The starting design is a 91-residue minibinder that lays its first two helices against the target, a STAS domain-containing protein from Paenibacillus. Every structure and outcome here is computed, with a prediction model judging each design in place of an assay.

Target: MEATTKFYNEGNIIWVDLEGFASLELTNQKVADLKATLGPHIANQTIVIDSTNLAVFKQEILPVLAECYEIYSKFGRCIMVEAKKTIVNIQLHNTAKKVEGFTGQFVKTTEEAKAILGL

Starting design: QEEEEERIIRFALDLFEELAEFVRELYEDEDDEEDIEDTIEYVFDTVKEALKQKFGDDPFIKKVVKLFKKYFRDNFRGGYSEDSFLSDIKA

Predicted starting complex, target first:
């Protein structure tokens, strides 16, 4: 799995591009990295999770993904870009159903996310 | 009813290549064959739930999932016969 982060609008928009097959080790490290980014201004920031090129998740990843969703929901706004693969989208939406208070807005394409954000 | 059954079958067939790619990647990244089989079972449970959400709780879904899983295990490396699968579903 590869993860790249880009910043827009003077750092108020954090765009995380996730690609490929998730391992438990890398996903746990990602959670730790996300927790380290939590600061006092997070309520004014938008996080975008770009799942376009994610592969199907192993079952062991899903509890860690749910933990990610809890962290994403602490941001002022969370936008979830759907994956190309149908099964991945099923996994993403099922995880959202299991996380109480999940605030993420699903969009189908990166273009739709950019339109919402004025990019 | 016959139109709905065809839609269920088509949805399952459209997913076959996504599932095959996933399992092939698992073999490259996994060193435990039992873990791979457990993951395959999980994925088909997930597909079954998606079919139920989209098409309702139809007994035909169980038939499609059972047969699709059998064909998947035999054919996910390539060379599967869509015609054989469709024939078995309609039997």
């Amino acid at each position: 799995m590869e993860a790249t982060t880009k910043f827009y609008n003077e750092g108020n928009i954090i765009w995380v591009d996730l690609e490929g097959f998730a391992s438990l080790e890398l996903t746990n490290q990602k959670v730790a990295d996300l927790k380290a980014t939590l600061g006092p201004h997070i309520a004014n920031q938008t996080i975008v999770i770009d799942s376009t090129n994610l592969a199907v998740f192993k079952q062991e990843i899903l509890p860690v993904l749910a933990e990610c969703y809890e962290i994403y929901s602490k941001f002022g706004r969370c936008i979830m870009v759907e994956a190309k693969k149908t099964i991945v989208n099923i996994q993403l939406h099922n995880t959202a159903k299991k996380v109480e208070g999940f605030t993420g807005q699903f969009v189908k394409t990166t273009e739709e996310a950019k339109a919402i954000l004025g990019l | 009813q016959e139109e709905e059954e065809e839609r269920i079958i088509r949805f399952a067939l459209d997913l076959f290549e996504e599932l095959a790619e996933f399992v092939r990647e698992l073999y490259e990244d996994e060193d435990d064959e039992e873990d791979i089989e457990d993951t395959i079972e999980y994925v088909f449970d997930t597909v079954k739930e998606a079919l139920k959400q989209k098409f309702g709780d139809d007994p035909f879904i169980k038939k499609v999932v059972k047969l699709f899983k059998k064909y998947f295990r035999d054919n996910f490396r390539g060379g599967y016969s869509e015609d054989s699968f469709l024939s078995d579903i309609k039997a």

On the binder's first helix, L15, E18 and L19 meet the target around K85, T86 and I87, while F22 and L26 cover target loop residues F21 and V56 to K58. The second helix rests on target Q59, L62, I87 and I90. Each design mutates the running best, initially this starting sequence, and is compared with it.

## Design 1: position 25

What does E to Y at position 25, in the first helix, do?

Result: The design is superior by the score and becomes the running best. The glutamate only grazed target F21 and A55. Tyrosine packs against F21, as binder E21 now does too. An aromatic ring probably suits this nonpolar neighbor better than a charge.

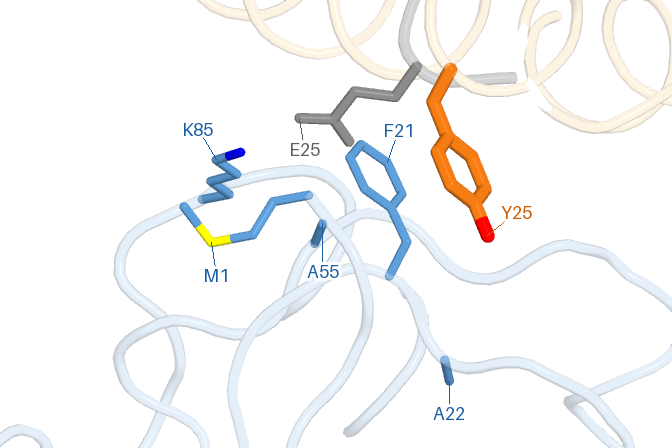
E to Y at position 25 near target F21 and A55, with the old side chain gray, the new one orange and target residues blue. Here and below, any dashes link polar atoms that lie close in one sampled model; the text goes by what most predictions agree on, which may be fewer bonds.

## Design 2: position 25 again

How does Y to G at position 25 fare?

Result: It underperforms in silico, so tyrosine stays. Glycine has no side chain to offer target F21, and binder E21 loses that contact too. Glycine may also loosen the helix.

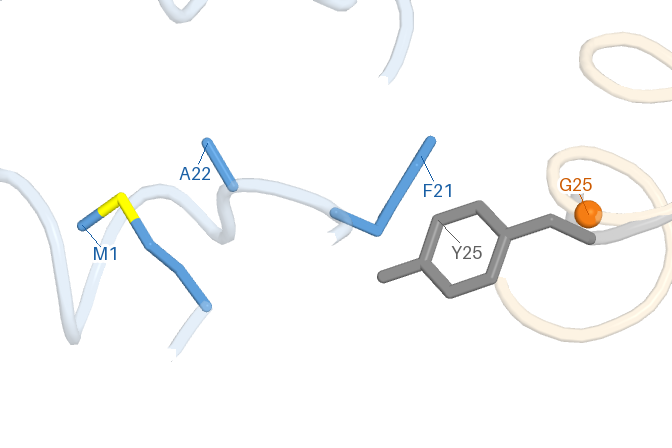
Y to G at position 25, beside target F21 and A22.

## Design 3: positions 15, 19, 21 and 30

What follows from L to Y at position 15, L to M at 19, E to N at 21 and E to D at 30?

Result: The set is predicted to destabilize the complex severely and is dropped. The leucines covered target I87, and the glutamates paired with target K85 and K58. The model cannot place this binder reliably, leaving the cause open.

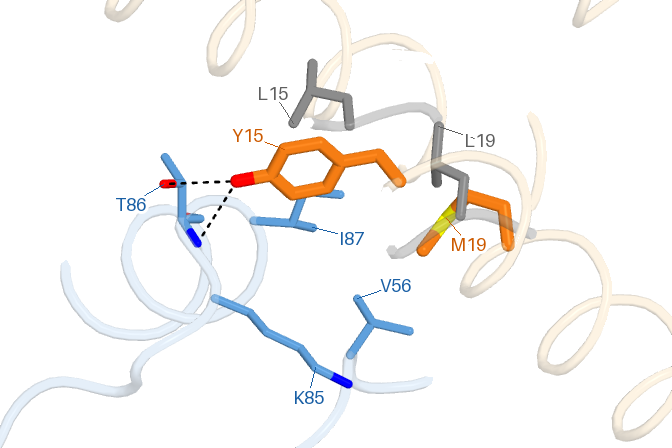
L to Y at position 15 and L to M at 19, near target T86 and I87.

## Design 4: position 42

What about Y to I at position 42, in the second helix?

Result: It is inferior by the score and is not kept. Tyrosine lay against target Q59 and L62, which a shorter, branched side chain may struggle to reach. The new binding geometry is too uncertain to check this.

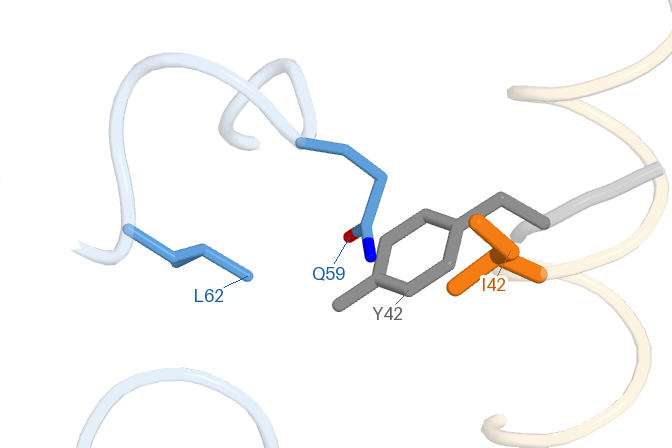
Y to I at position 42, with target Q59 and L62.

## Design 5: positions 22 and 42

How do F to E at position 22 and Y to T at 42 work together?

Result: They are predicted to diminish binding sharply and are discarded. No dependable arrangement emerges. Both rings are gone, one from target F21 and V56 to K58, the other from Q59 and L62, and either loss could matter.

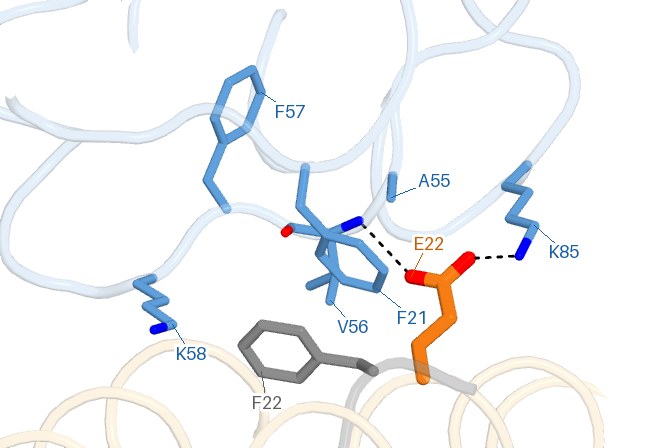
F to E at position 22, among target F21, V56, F57 and K58.

## Design 6: positions 22 and 26

What comes of F to Y at position 22 with L to M at 26?

Result: The pair underperforms in silico, leaving the running best unchanged. Methionine touches target K58 as leucine did. Tyrosine keeps target V56, F57 and K58, but both it and binder E21 lose target F21. The added hydroxyl may fit poorly, though it is not tested alone.

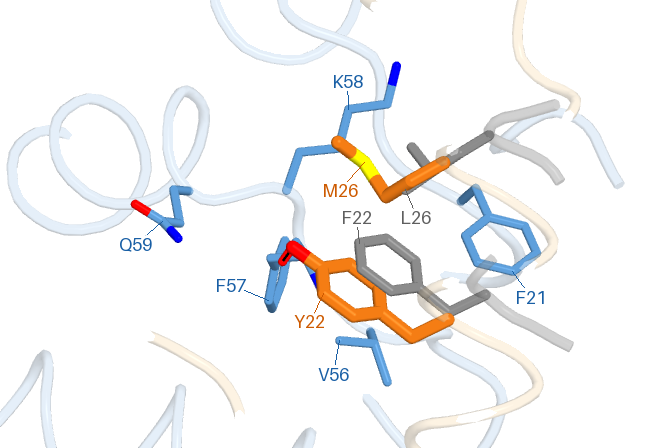
F to Y at position 22 and L to M at 26, near target F21, F57 and K58.

## Design 7: position 18

What happens with E to F at position 18?

Result: The design is far inferior by the score and is set aside. Glutamate hydrogen-bonded to the backbone of target T86 and I87, and to the T86 side chain. A phenyl ring cannot make those bonds, a likely explanation, although its placement is unreliable.

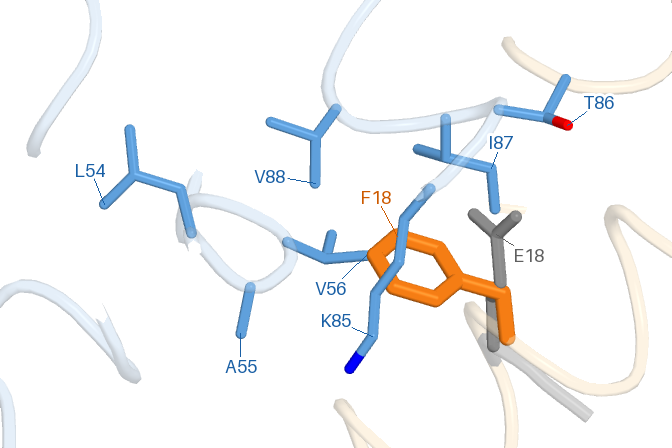
E to F at position 18, overlaid on the earlier design's pose, near target K85, T86 and I87.

## Design 8: positions 19 and 26

How do L to I at position 19 and L to Q at 26 compare?

Result: They are predicted to destabilize the complex and are not retained. The new residues still touch target I87 and K58, respectively. Binder Y42 gains a hydrogen bond to target Q91, but binder E30 loses its salt bridge to K58, possibly the costlier change.

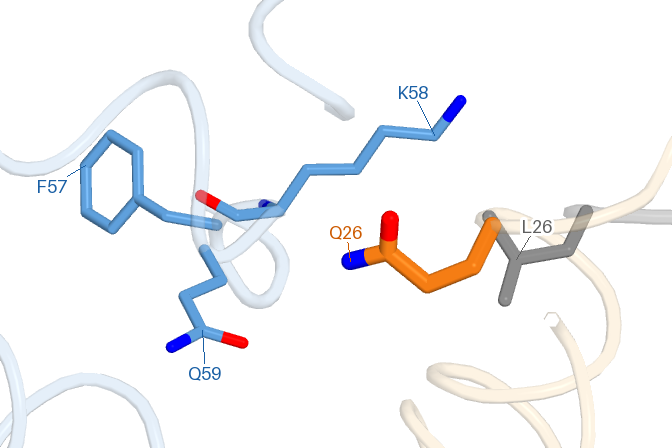
L to Q at position 26, beside target K58.

## Design 9: positions 16 and 39

What is the effect of F to Q at position 16 and T to E at 39?

Result: The pair is predicted to boost binding greatly, and both carry forward. Position 16 has no lasting target contact before or after. Threonine 39 had none either, but the longer glutamate packs along target K58 and Q59 and hydrogen-bonds to the Q59 backbone. Binder E18 also gains target V56 and a bond to the V88 backbone. Position 39 is the likelier contributor, though it is not isolated.

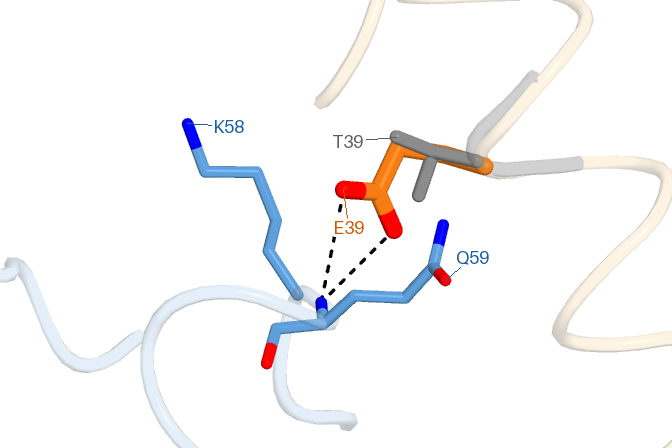
T to E at position 39, with target K58 and Q59.

## Design 10: positions 15 and 39

What do L to S at position 15 and E to L at 39 bring?

Result: The design underperforms badly in silico and is dropped. Serine offers less nonpolar surface to target T86 and I87, and leucine cannot hydrogen-bond to the Q59 backbone. With no trustworthy model of the complex, both remain suspects.

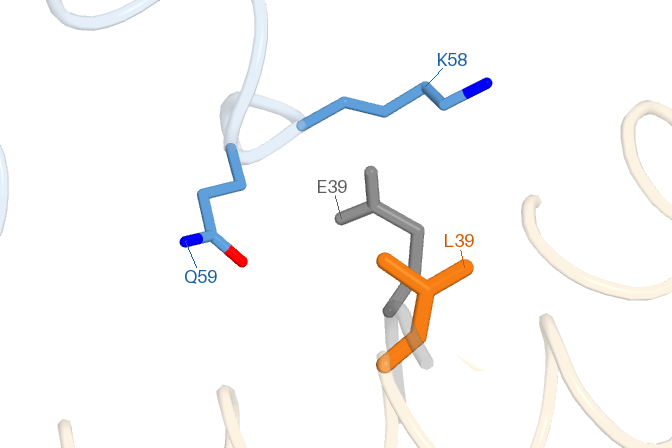
E to L at position 39, near target K58 and Q59.

## Design 11: position 22

What does F to D at position 22 do alone?

Result: It is predicted to diminish binding steeply, so phenylalanine stays. Aspartate gains a hydrogen bond to the target V56 backbone and a salt bridge to K85, but gives up F57 and K58. Binder E18 also loses target V56 and I87. The new polar contacts apparently cannot replace the ring's packing.

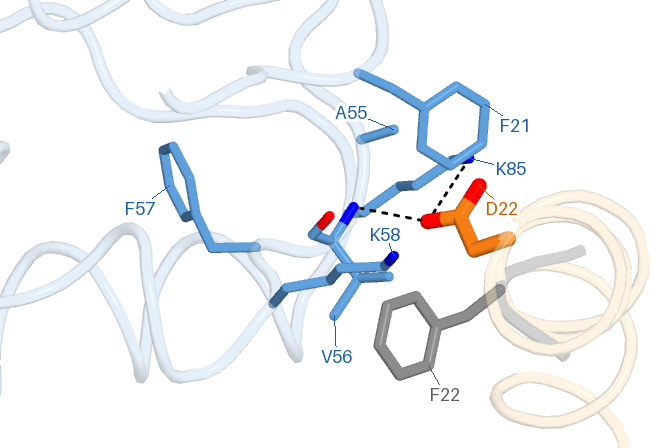
F to D at position 22, among target V56, F57, K58 and K85.

## Design 12: positions 35, 46, 62 and 73

What follows from D to E at position 35, T to L at 46, K to R at 62 and R to K at 73?

Result: This design is superior by the score, and all four enter the running best. Only position 46 touches the target steadily, trading I90 for I87 and Q91. Binder E49 picks up I90 and binder Y42 bonds to Q91, while binder L15 and L19 lose I87 and Y42 loses target L62. Leucine plausibly fills this largely nonpolar patch better, but the credit belongs to the set.

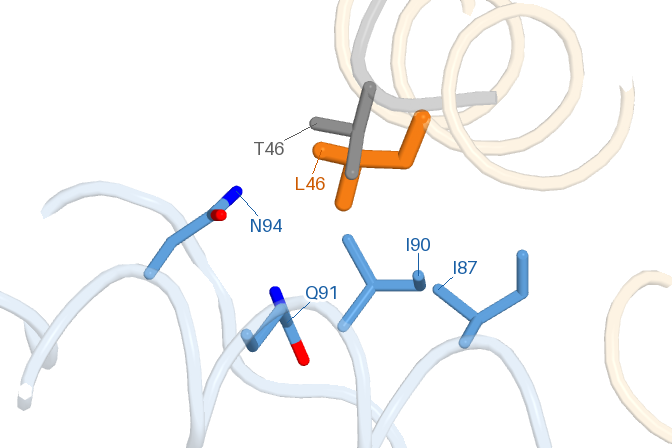
T to L at position 46, near target I87, I90 and Q91.

## Design 13: positions 22, 25, 39 and 49

How do F to D at position 22, Y to L at 25, E to Y at 39 and E to N at 49 fare?

Result: They are predicted to destabilize the complex greatly, and none is kept. Aspartate again loses target F57 and K58, and may suffice to explain the drop. Leucine loses K58, tyrosine bonds to the backbone of F57 instead of Q59, and asparagine lets go of I90 and N94.

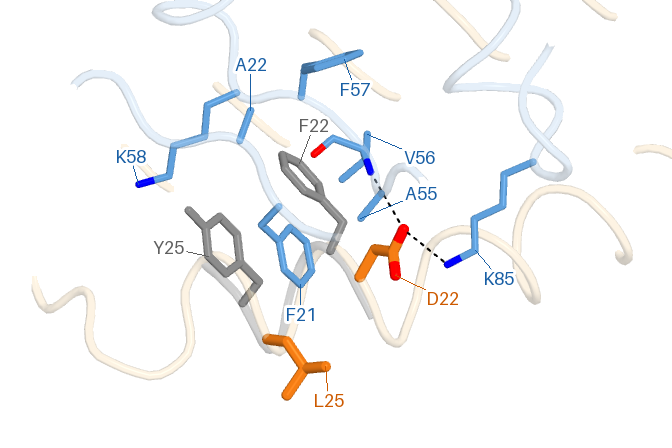
F to D at position 22 and Y to L at 25, near target F21, V56 and K58.

## Design 14: positions 11, 26, 42 and 46

What about F to D at position 11, L to H at 26, Y to R at 42 and L to F at 46?

Result: The set is far inferior by the score and is discarded. Aspartate loses a faint contact with target T86, histidine adds F21, and arginine drops the bond to Q91. Phenylalanine trades I87 for Q59, L62 and I90. Binder E18 loses target V56 and V88, so the bulkier ring may be shifting the fit.

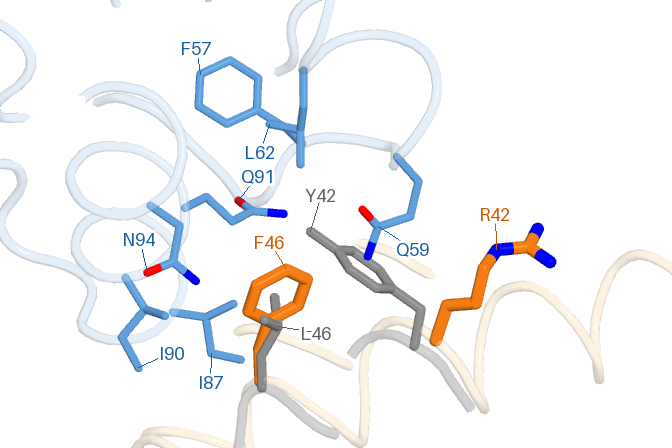
L to F at position 46 and Y to R at 42, near target Q59, L62, I90 and Q91.

## Design 15: positions 22, 30, 43 and 46

What comes of F to K at position 22, E to R at 30, V to I at 43 and L to Q at 46?

Result: The design underperforms heavily in silico and goes no further. Isoleucine packs more firmly on target V56 and I87. However, lysine loses F57, arginine cannot pair with the positive K58, and glutamine trades nonpolar packing for a bond to Q91. Any of these could contribute.

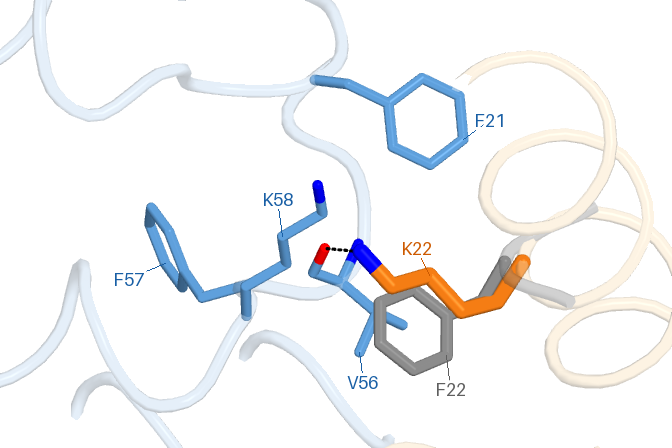
F to K at position 22, among target F21, V56, F57 and K58.

## Design 16: positions 39, 47, 49 and 50

How do E to Q at position 39, V to I at 47, E to N at 49 and A to Y at 50 compare?

Result: The design is roughly level by the score, and the running best stands. Glutamine keeps the bond to the target Q59 backbone and adds one to E60, suggesting that hydrogen bonding matters more here than charge. Isoleucine still just brushes I87, tyrosine meets I90 as alanine did, and asparagine loses I90 and N94.

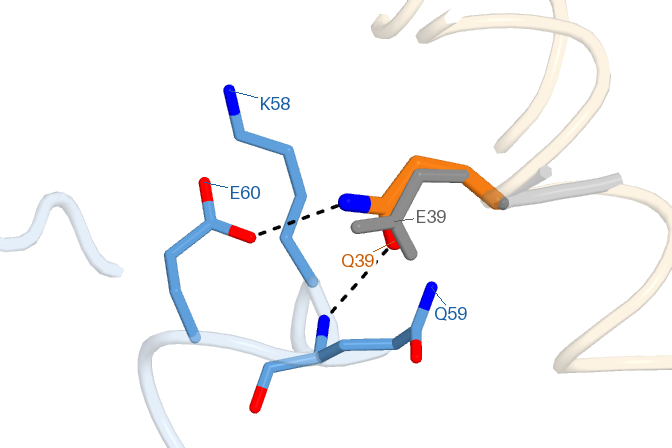
E to Q at position 39, with target K58, Q59 and E60.

## Design 17: position 38

What does D to N at position 38 do?

Result: Predicted binding is about unchanged, and aspartate stays. Its hydrogen bond to target Q59 fades to a glancing contact, so that bond appears dispensable.

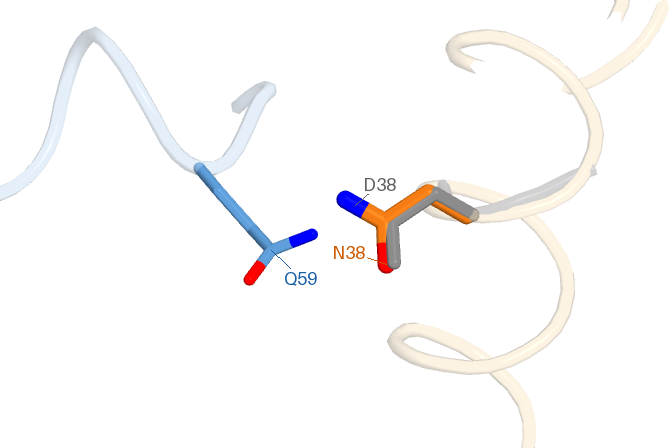
D to N at position 38, beside target Q59.

## What the predictions favor

The best overall is design 12, which is far superior to the start by the score and has a confidently predicted interface. It combines the mutations of designs 1, 9 and 12.

Final design: QEEEEERIIRFALDLQEELAEFVRYLYEDEDDEEEIEDEIEYVFDLVKEALKQKFGDDPFIRKVVKLFKKYFKDNFRGGYSEDSFLSDIKA

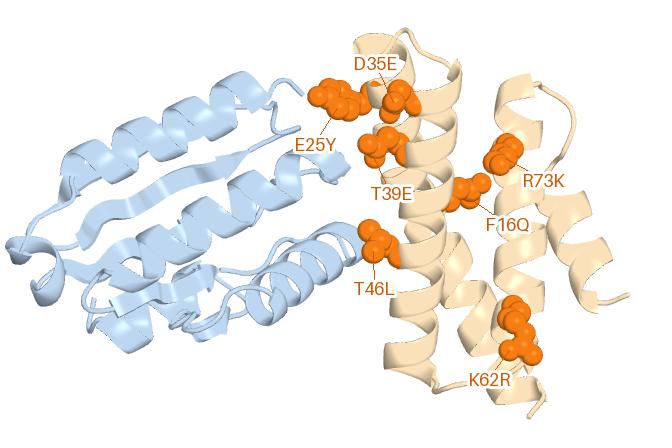
The final complex, with the target pale blue, the binder pale orange and side chains that differ from the start as orange spheres.

The predictions favor aromatic rings at three binder positions: F22 against target F21 and V56 to K58, Y25 against F21, and Y42 by Q59 and Q91. They also favor long polar side chains that reach the target's backbone: glutamate at binder position 18 for T86 to V88, and glutamate or perhaps glutamine at 39 for Q59.

Less certainly, since these changed only in combination, they favor leucine at binder positions 15, 26 and 46, and glutamates at 21 and 30 facing target K85 and K58. They disfavor charge at binder position 22, phenylalanine at 18, glycine at 25 and isoleucine at 42, even when, as with aspartate at 22, the swap brings new polar contacts.